Nanobody variants against a gamma-butyrobetaine hydroxylase-like domain

A lone tyrosine stood out in the binding site as the only residue contributed by a helix, on a surface otherwise built from strands and loops. It belonged to the target, a bacterial gamma-butyrobetaine hydroxylase-like N-terminal domain-containing protein, and the binder was a nanobody of 119 residues. All structures and outcomes here were model predictions, and experiments might show something different.

Target sequence: MEKHIPVEINHVKAQRLVRITWDDGHVGDYPLEHLRGYCPCALCQGHDAALGTKFISVPGVGLQTIAPVGNYAVEFHWQDGHSTGIYSYDYLRSLCPCAACVSEQESE

Starting nanobody sequence: QVQLQESGGGLVQAGGSLRLSCAASERIDRFNAMGWYRQAPGKEREFVATITNDGRTHYADSVKGRFTISRDNAKNTVYLQMNSLKPEDTAVYYCAAFLWRGSEFESYWGQGTQVTVSS

The two are predicted to dock like this:
Amino acid sequence: MEKHIPVEINHVKAQRLVRITWDDGHVGDYPLEHLRGYCPCALCQGHDAALGTKFISVPGVGLQTIAPVGNYAVEFHWQDGHSTGIYSYDYLRSLCPCAACVSEQESE
Amino acid sequence: QVQLQESGGGLVQAGGSLRLSCAASERIDRFNAMGWYRQAPGKEREFVATITNDGRTHYADSVKGRFTISRDNAKNTVYLQMNSLKPEDTAVYYCAAFLWRGSEFESYWGQGTQVTVSS
Repeated sequence: MEKHIPVEINHVKAQRLVRITWDDGHVGDYPLEHLRGYCPCALCQGHDAALGTKFISVPGVGLQTIAPVGNYAVEFHWQDGHSTGIYSYDYLRSLCPCAACVSEQESE
Repeated sequence: QVQLQESGGGLVQAGGSLRLSCAASERIDRFNAMGWYRQAPGKEREFVATITNDGRTHYADSVKGRFTISRDNAKNTVYLQMNSLKPEDTAVYYCAAFLWRGSEFESYWGQGTQVTVSS
């Protein structure tokens, strides 16, 4: 599996998204509700659910901070107090909602 | 503040080669990645190549097989070897470095070096 890391991570507050630029030049715009809804923690996904298969709607969610977790992930500190999800870079890449990434996932 | 200084640009005939260098004011083994980007007149800056702190590399499709990114940690320098140059490679080439500094994700950019490929 090709491993990618971010080369830029920006909270674009006016558009309510996080923009990640990857080390292969790809750019992903992740709406805040998208990231919060696919939070990978056990509470959000359930103990038996596959990672990234359950979406939880949290409309209007705000983002406080983005913090690194080792060299492989970030955590998001949400204004609703939630911060327990560890989003690996592989997971974030798999969540990219752009048309190219969605199309690539459909052809697997 | 990290400072990056590119060198090695210039005028070269199509089919020729150039080697760009990017010297960093800090140890480059502390960066998550370093890379090269380029901007032609009237166009947006575009990705050329990256190298991560563990040595993985990625390239834009337009330069694969012709360009090679490498680094020398002892010299705090990243290189871009450019072979089989084409007129469409003409641009200002920028070096960039990326790291987490505490809780802040930071990117640093050099001033750029001009590469001109004549047909």

Numbering ran sequentially along each chain, without an antibody scheme. In the starting model, the binder's framework residue F47 and CDR2 residues T50, T52, R56 and H58 faced target E2 to I5 and D23 to G25. From CDR3, F98, W100 and F105 covered target P6 to I9, P68, V74 and the tyrosine, Y89. Each design was made from, and compared with, the best sequence so far, called the parent sequence.

Design 1. H to D at position 58, together with F to V at position 98, ranked worse. In the parent, binder H58 hydrogen-bonded to target E2 and lay against E2, H4, D23 and D24, while binder F98 rested on target V7. Aspartate may have been repelled by the acidic patch, and valine may have been too short to reach V7. The variant had no reliable pose, and the two effects could not be separated.

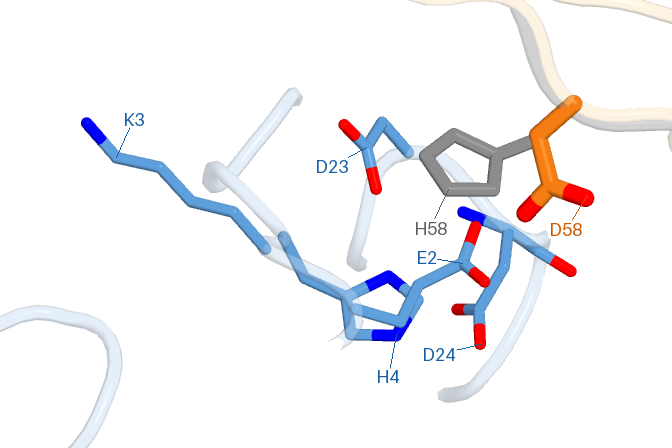
H to D at position 58, overlaid on the parent's pose, with the old side chain gray, the new one orange and target E2, K3, H4, D23 and D24 blue. In every panel, a dashed line is a polar contact in that particular model; the discussion ignores those that don't recur across predictions.

Design 2. H to Y at position 58 was predicted to impair binding. Tyrosine kept a ring and a hydrogen-bond donor, but it was bulkier and could not take a positive charge. It perhaps fitted poorly among target E2, D23 and D24, although its placement was uncertain.

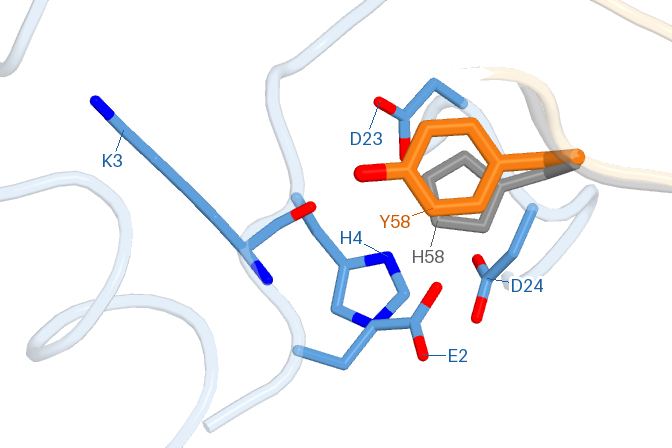
H to Y at position 58, overlaid on the parent's pose beside target E2, H4, D23 and D24.

Design 3. With W to V at position 100, the nanobody was predicted to bind more weakly. The CDR3 tryptophan had spanned target I9, P68 and V74 and made a hydrogen bond to Y89. Valine's contacts could not be established, but such a small side chain probably covered less of this hydrophobic patch, and it had no polar group to offer Y89.

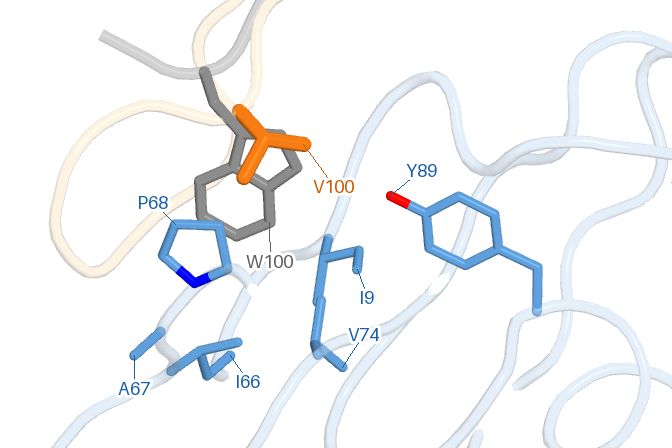
W to V at position 100, with target I9, P68, V74 and Y89.

Design 4. H to R at position 58 ranked about the same, and the parent sequence was kept. Whether arginine preserved the hydrogen bond to target E2 was unresolved. Its positive charge and nitrogen donors plausibly suited the acidic surroundings well enough to offset the change in shape.

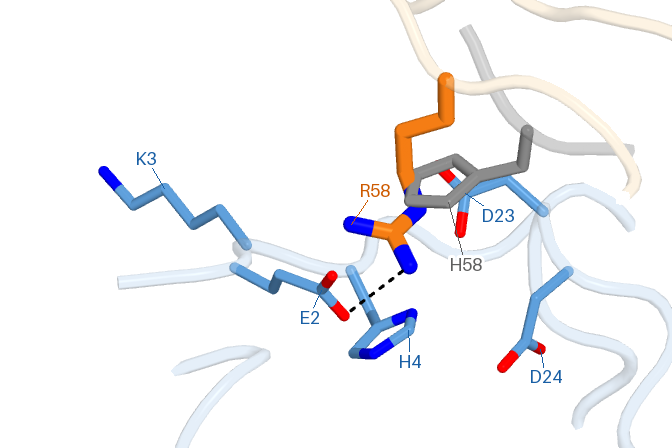
H to R at position 58, near target E2, H4, D23 and D24.

Design 5. F to L at position 98 came out behind in the prediction. Phenylalanine had laid its ring against V7, on a target strand. Leucine was also hydrophobic, so the result suggested that a flat ring suited this spot better than a branched chain, though no dependable pose confirmed it.

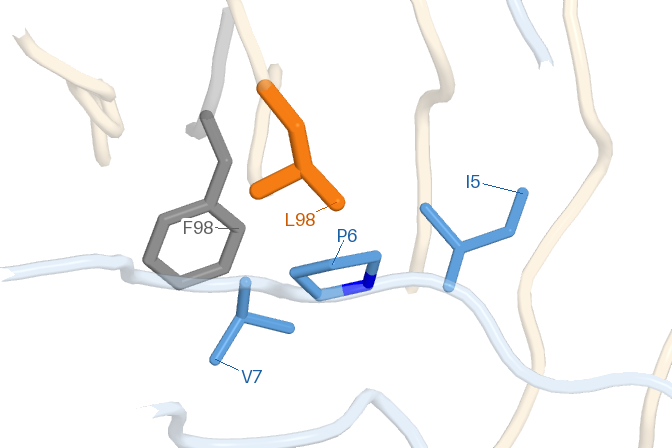
F to L at position 98, beside target I5, P6 and V7.

Design 6. The pair R to K at position 56 and E to Y at position 104 was expected to reduce affinity. Binder R56 had leaned on target K3 and hydrogen-bonded to its backbone, whereas E104 in CDR3 had no lasting contact. Lysine kept the charge but gave up arginine's broad, flat tip. With the variant's pose uncertain, either edit could have been responsible.

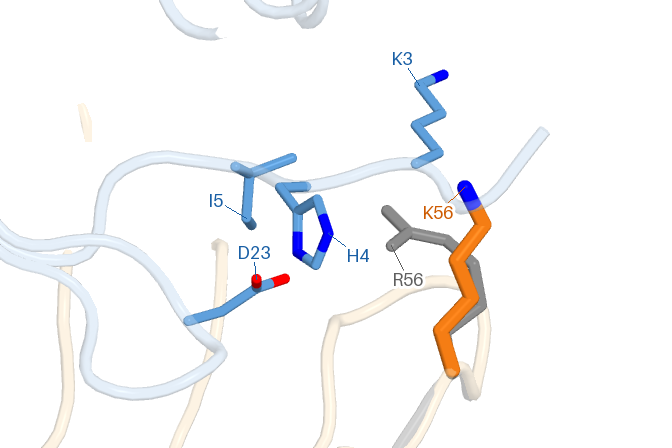
R to K at position 56, overlaid on the parent's pose near target K3, H4, I5 and D23.

Design 7. F to V at position 105 ranked worse. This CDR3 phenylalanine had stretched along target P6, V7, E8 and I9, where a loop ran into a strand. Valine could not be placed reliably, but it presumably offered too little surface to cover that stretch.

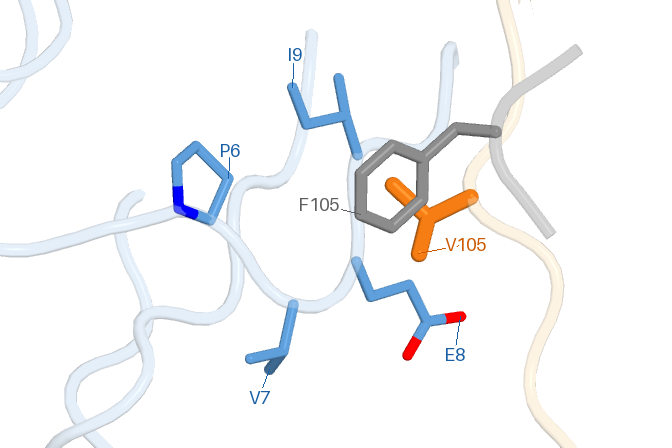
F to V at position 105, along target P6, V7, E8 and I9.

Design 8. Combining F to L at position 98 with S to T at position 103 was predicted to impair binding. The ring against target V7 was again removed, while binder S103 had only grazed target I66 and P68. The new contacts were unclear. Leucine alone had fallen behind in design 5 and could have accounted for this result, leaving threonine's own effect unknown.

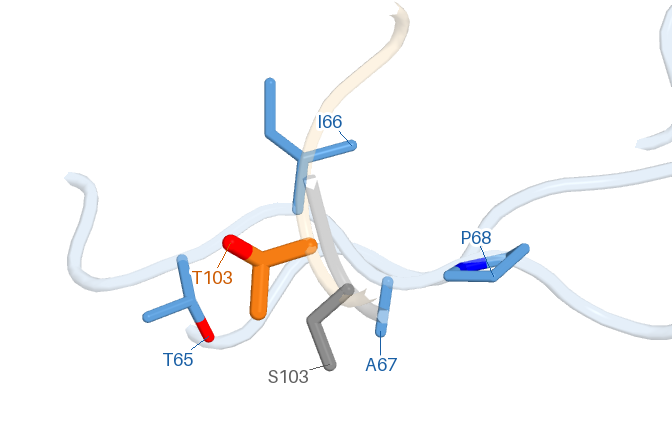
S to T at position 103, overlaid on the parent's pose beside target T65, I66, A67 and P68.

Design 9. H to N at position 58 plus G to M at position 102 came out behind in the prediction. Asparagine, short and neutral, may have served target E2, D23 and D24 less well than histidine. Binder G102 had just brushed target P68, and methionine might have crowded it or restricted the CDR3 backbone. No trustworthy pose was available to distinguish these explanations.

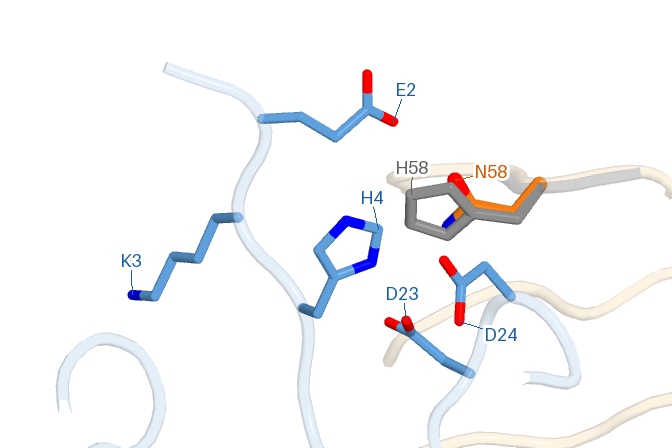
H to N at position 58, overlaid on the parent's pose near target E2, H4, D23 and D24.

Design 10. A nanobody with D to E at position 29 and H to Y at position 58 was predicted to bind more weakly. Binder D29, in CDR1, had made no consistent contact with the target. Although the new arrangement was unresolved, tyrosine at the acidic patch was the likelier cause, given design 2.

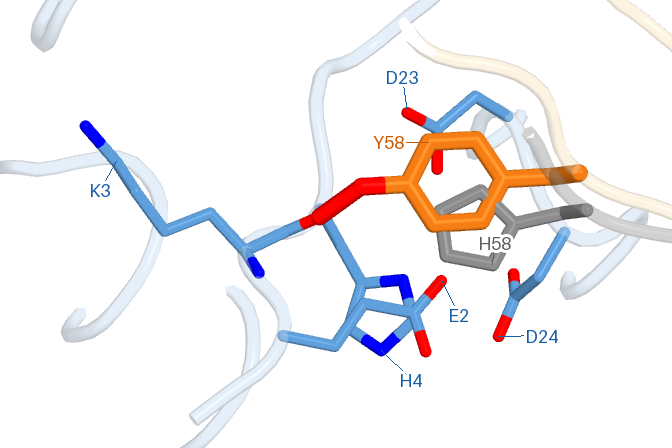
H to Y at position 58, with target E2, H4, D23 and D24.

Design 11. T to Y at position 52 and S to Y at position 103 together ranked worse. Binder T52 in CDR2 had sat against target I5, and binder S103 at the fringe of target I66 and P68. Both edits added a large ring, and at least one may have lacked room, but the variant could not be positioned well enough to say which.

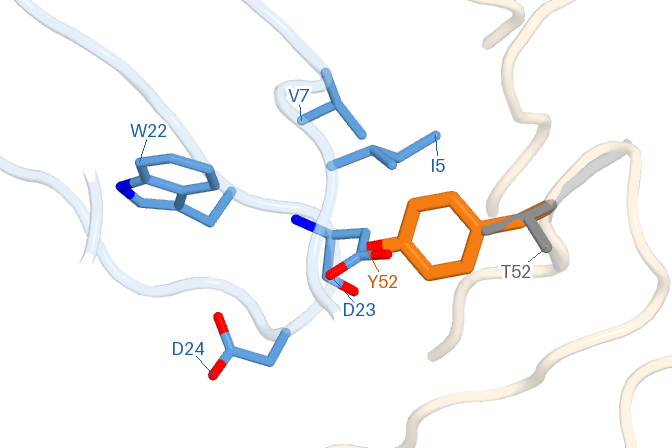
T to Y at position 52, overlaid on the parent's pose among target I5, V7, W22, D23 and D24.

Design 12. F to H at position 98 ranked far better, and this design became the parent sequence. Histidine kept the packing against target V7 and added a hydrogen bond to its backbone. Binder S107 also gained a hydrogen bond to that backbone, while binder H58 stopped packing against target E2. The likely lesson was that this strand presented polar backbone groups beside a hydrophobic side chain. Histidine could satisfy both, whereas phenylalanine, leucine and valine offered only nonpolar contact.

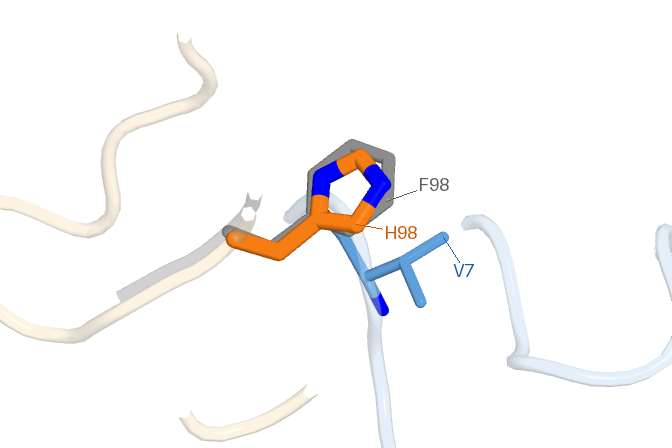
F to H at position 98, beside target V7.

Design 13. R to K at position 56 was expected to reduce affinity. In the new parent, binder R56 lay against target K3, hydrogen-bonded to its backbone and formed a salt bridge with D23. Lysine kept the backbone bond, but shifted its packing to target E2 and lost the salt bridge. Positive charge alone was apparently not enough, and the way the side chain settled may have mattered.

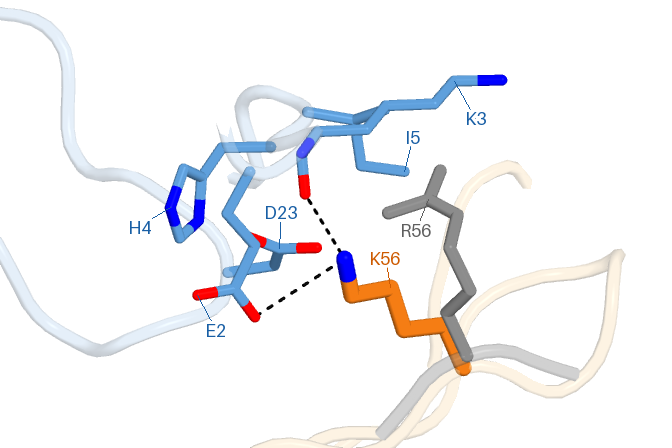
R to K at position 56, with target E2, K3, H4, I5 and D23.

Design 14. With T to K at position 52, the design came out far behind in the prediction. Threonine had made a compact contact with target I5. No reliable pose emerged, but a long, charged side chain probably crowded this spot or was shielded from water without finding a partner.

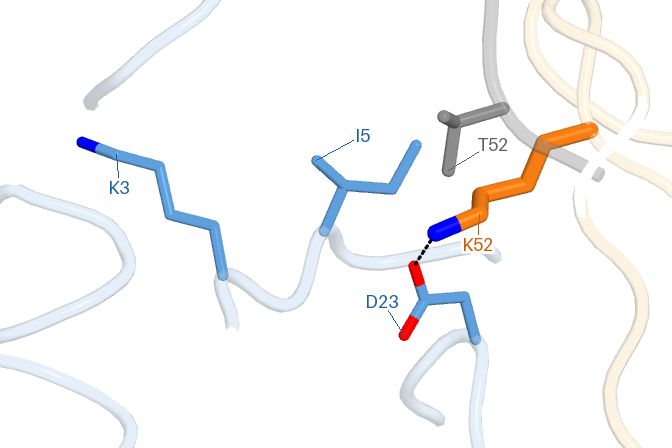
T to K at position 52, near target K3, I5 and D23.

Design 15. F to G at position 105 was predicted to impair binding severely. The edit removed the whole side chain that had covered target P6 to I9, and it may also have loosened CDR3. The resulting pose was uncertain, but the outcome agreed with design 7 in pointing to a need for a broad hydrophobic surface.

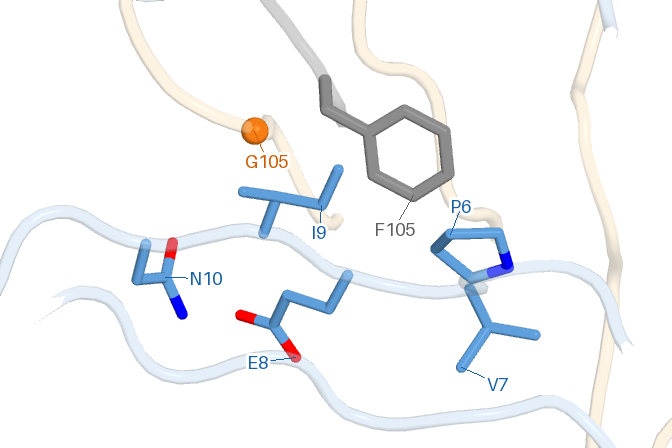
F to G at position 105, along target P6, V7, E8, I9 and N10.

Design 16. T to A at position 52 with S to Y at position 103 was predicted to improve binding, and both edits entered the parent sequence. Alanine preserved the contact with target I5. Where serine had only skimmed target I66, tyrosine lay across T65, A67 and P68, a surface plausibly suited to a flat ring. Neither edit was tried alone, so the gain belonged to the pair. The contrast with design 11 suggested that bulk at position 52 had been the trouble there, although the parents also differed at position 98.

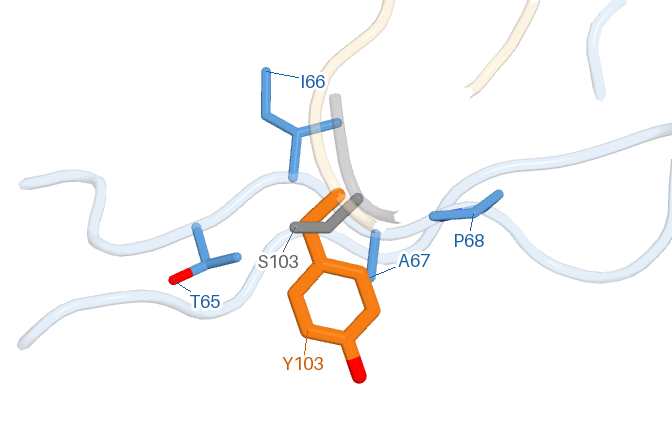
S to Y at position 103, with target T65, I66, A67 and P68.

Design 17. R to S at position 56 left predicted binding about unchanged, and the parent sequence kept its arginine. Serine made no persistent contact, giving up both the packing and the backbone hydrogen bond at target K3. In this parent, arginine showed no salt bridge to target D23, so there may have been less to lose. Even so, the contacts did not fully explain why serine was tolerated when lysine had not been.

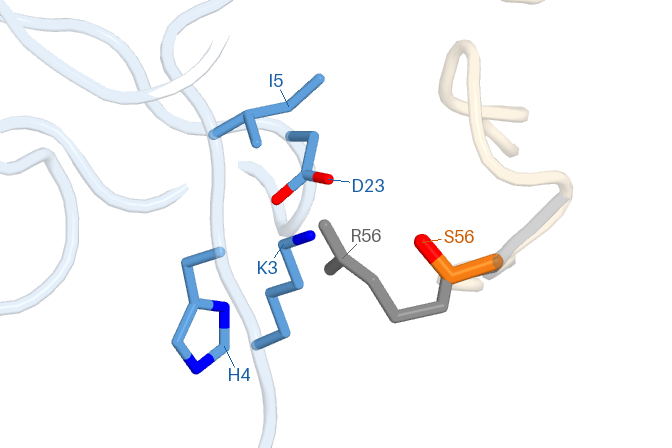
R to S at position 56, near target K3, H4, I5 and D23.

The best sequence overall was design 16, which carried F to H at position 98, T to A at position 52 and S to Y at position 103. It ranked far better than the start, and its interface was predicted with moderate confidence.

Final nanobody sequence: QVQLQESGGGLVQAGGSLRLSCAASERIDRFNAMGWYRQAPGKEREFVATIANDGRTHYADSVKGRFTISRDNAKNTVYLQMNSLKPEDTAVYYCAAHLWRGYEFESYWGQGTQVTVSS

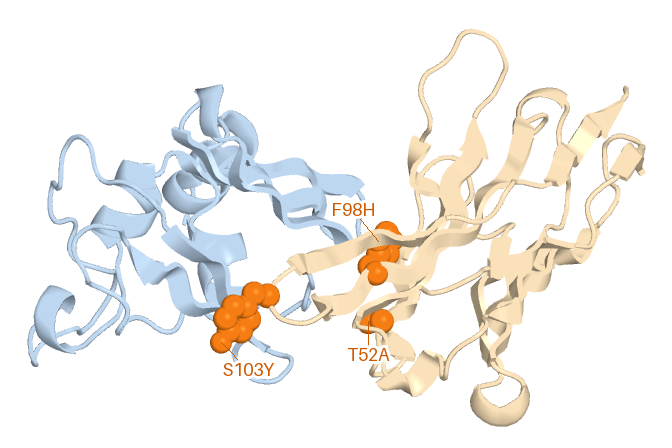
The whole final complex, with the target pale blue, the binder pale orange and the side chains that differed from the start as orange spheres.

Against this target, the predictions favored a CDR3 that combined broad rings with hydrogen bonds to the strand backbone. Histidine was preferred at binder position 98, where it joined S107 in bonding to the backbone of target V7. Binder W100 covered target I9, I66, P68 and V74 and bonded to Y89, while binder F105 covered target P6 to I9. Tyrosine at position 103, over target T65, A67 and P68, was favored in combination with a small alanine at position 52, against target I5.

At the target's acidic patch, the predictions favored histidine at binder position 58, which bonded to target E2 and D23 in the final model, and they tolerated arginine. Binder F47 and T50 also met this patch but were never varied. Position 56 accepted arginine or serine, while lysine ranked worse. The changes to avoid, by these predictions, were shrinking W100 or F105, placing an aliphatic side chain at position 98, putting a long charged or probably any bulky one at position 52, and using tyrosine at position 58. Aspartate and asparagine at position 58 were also suspect, though they appeared only alongside other edits.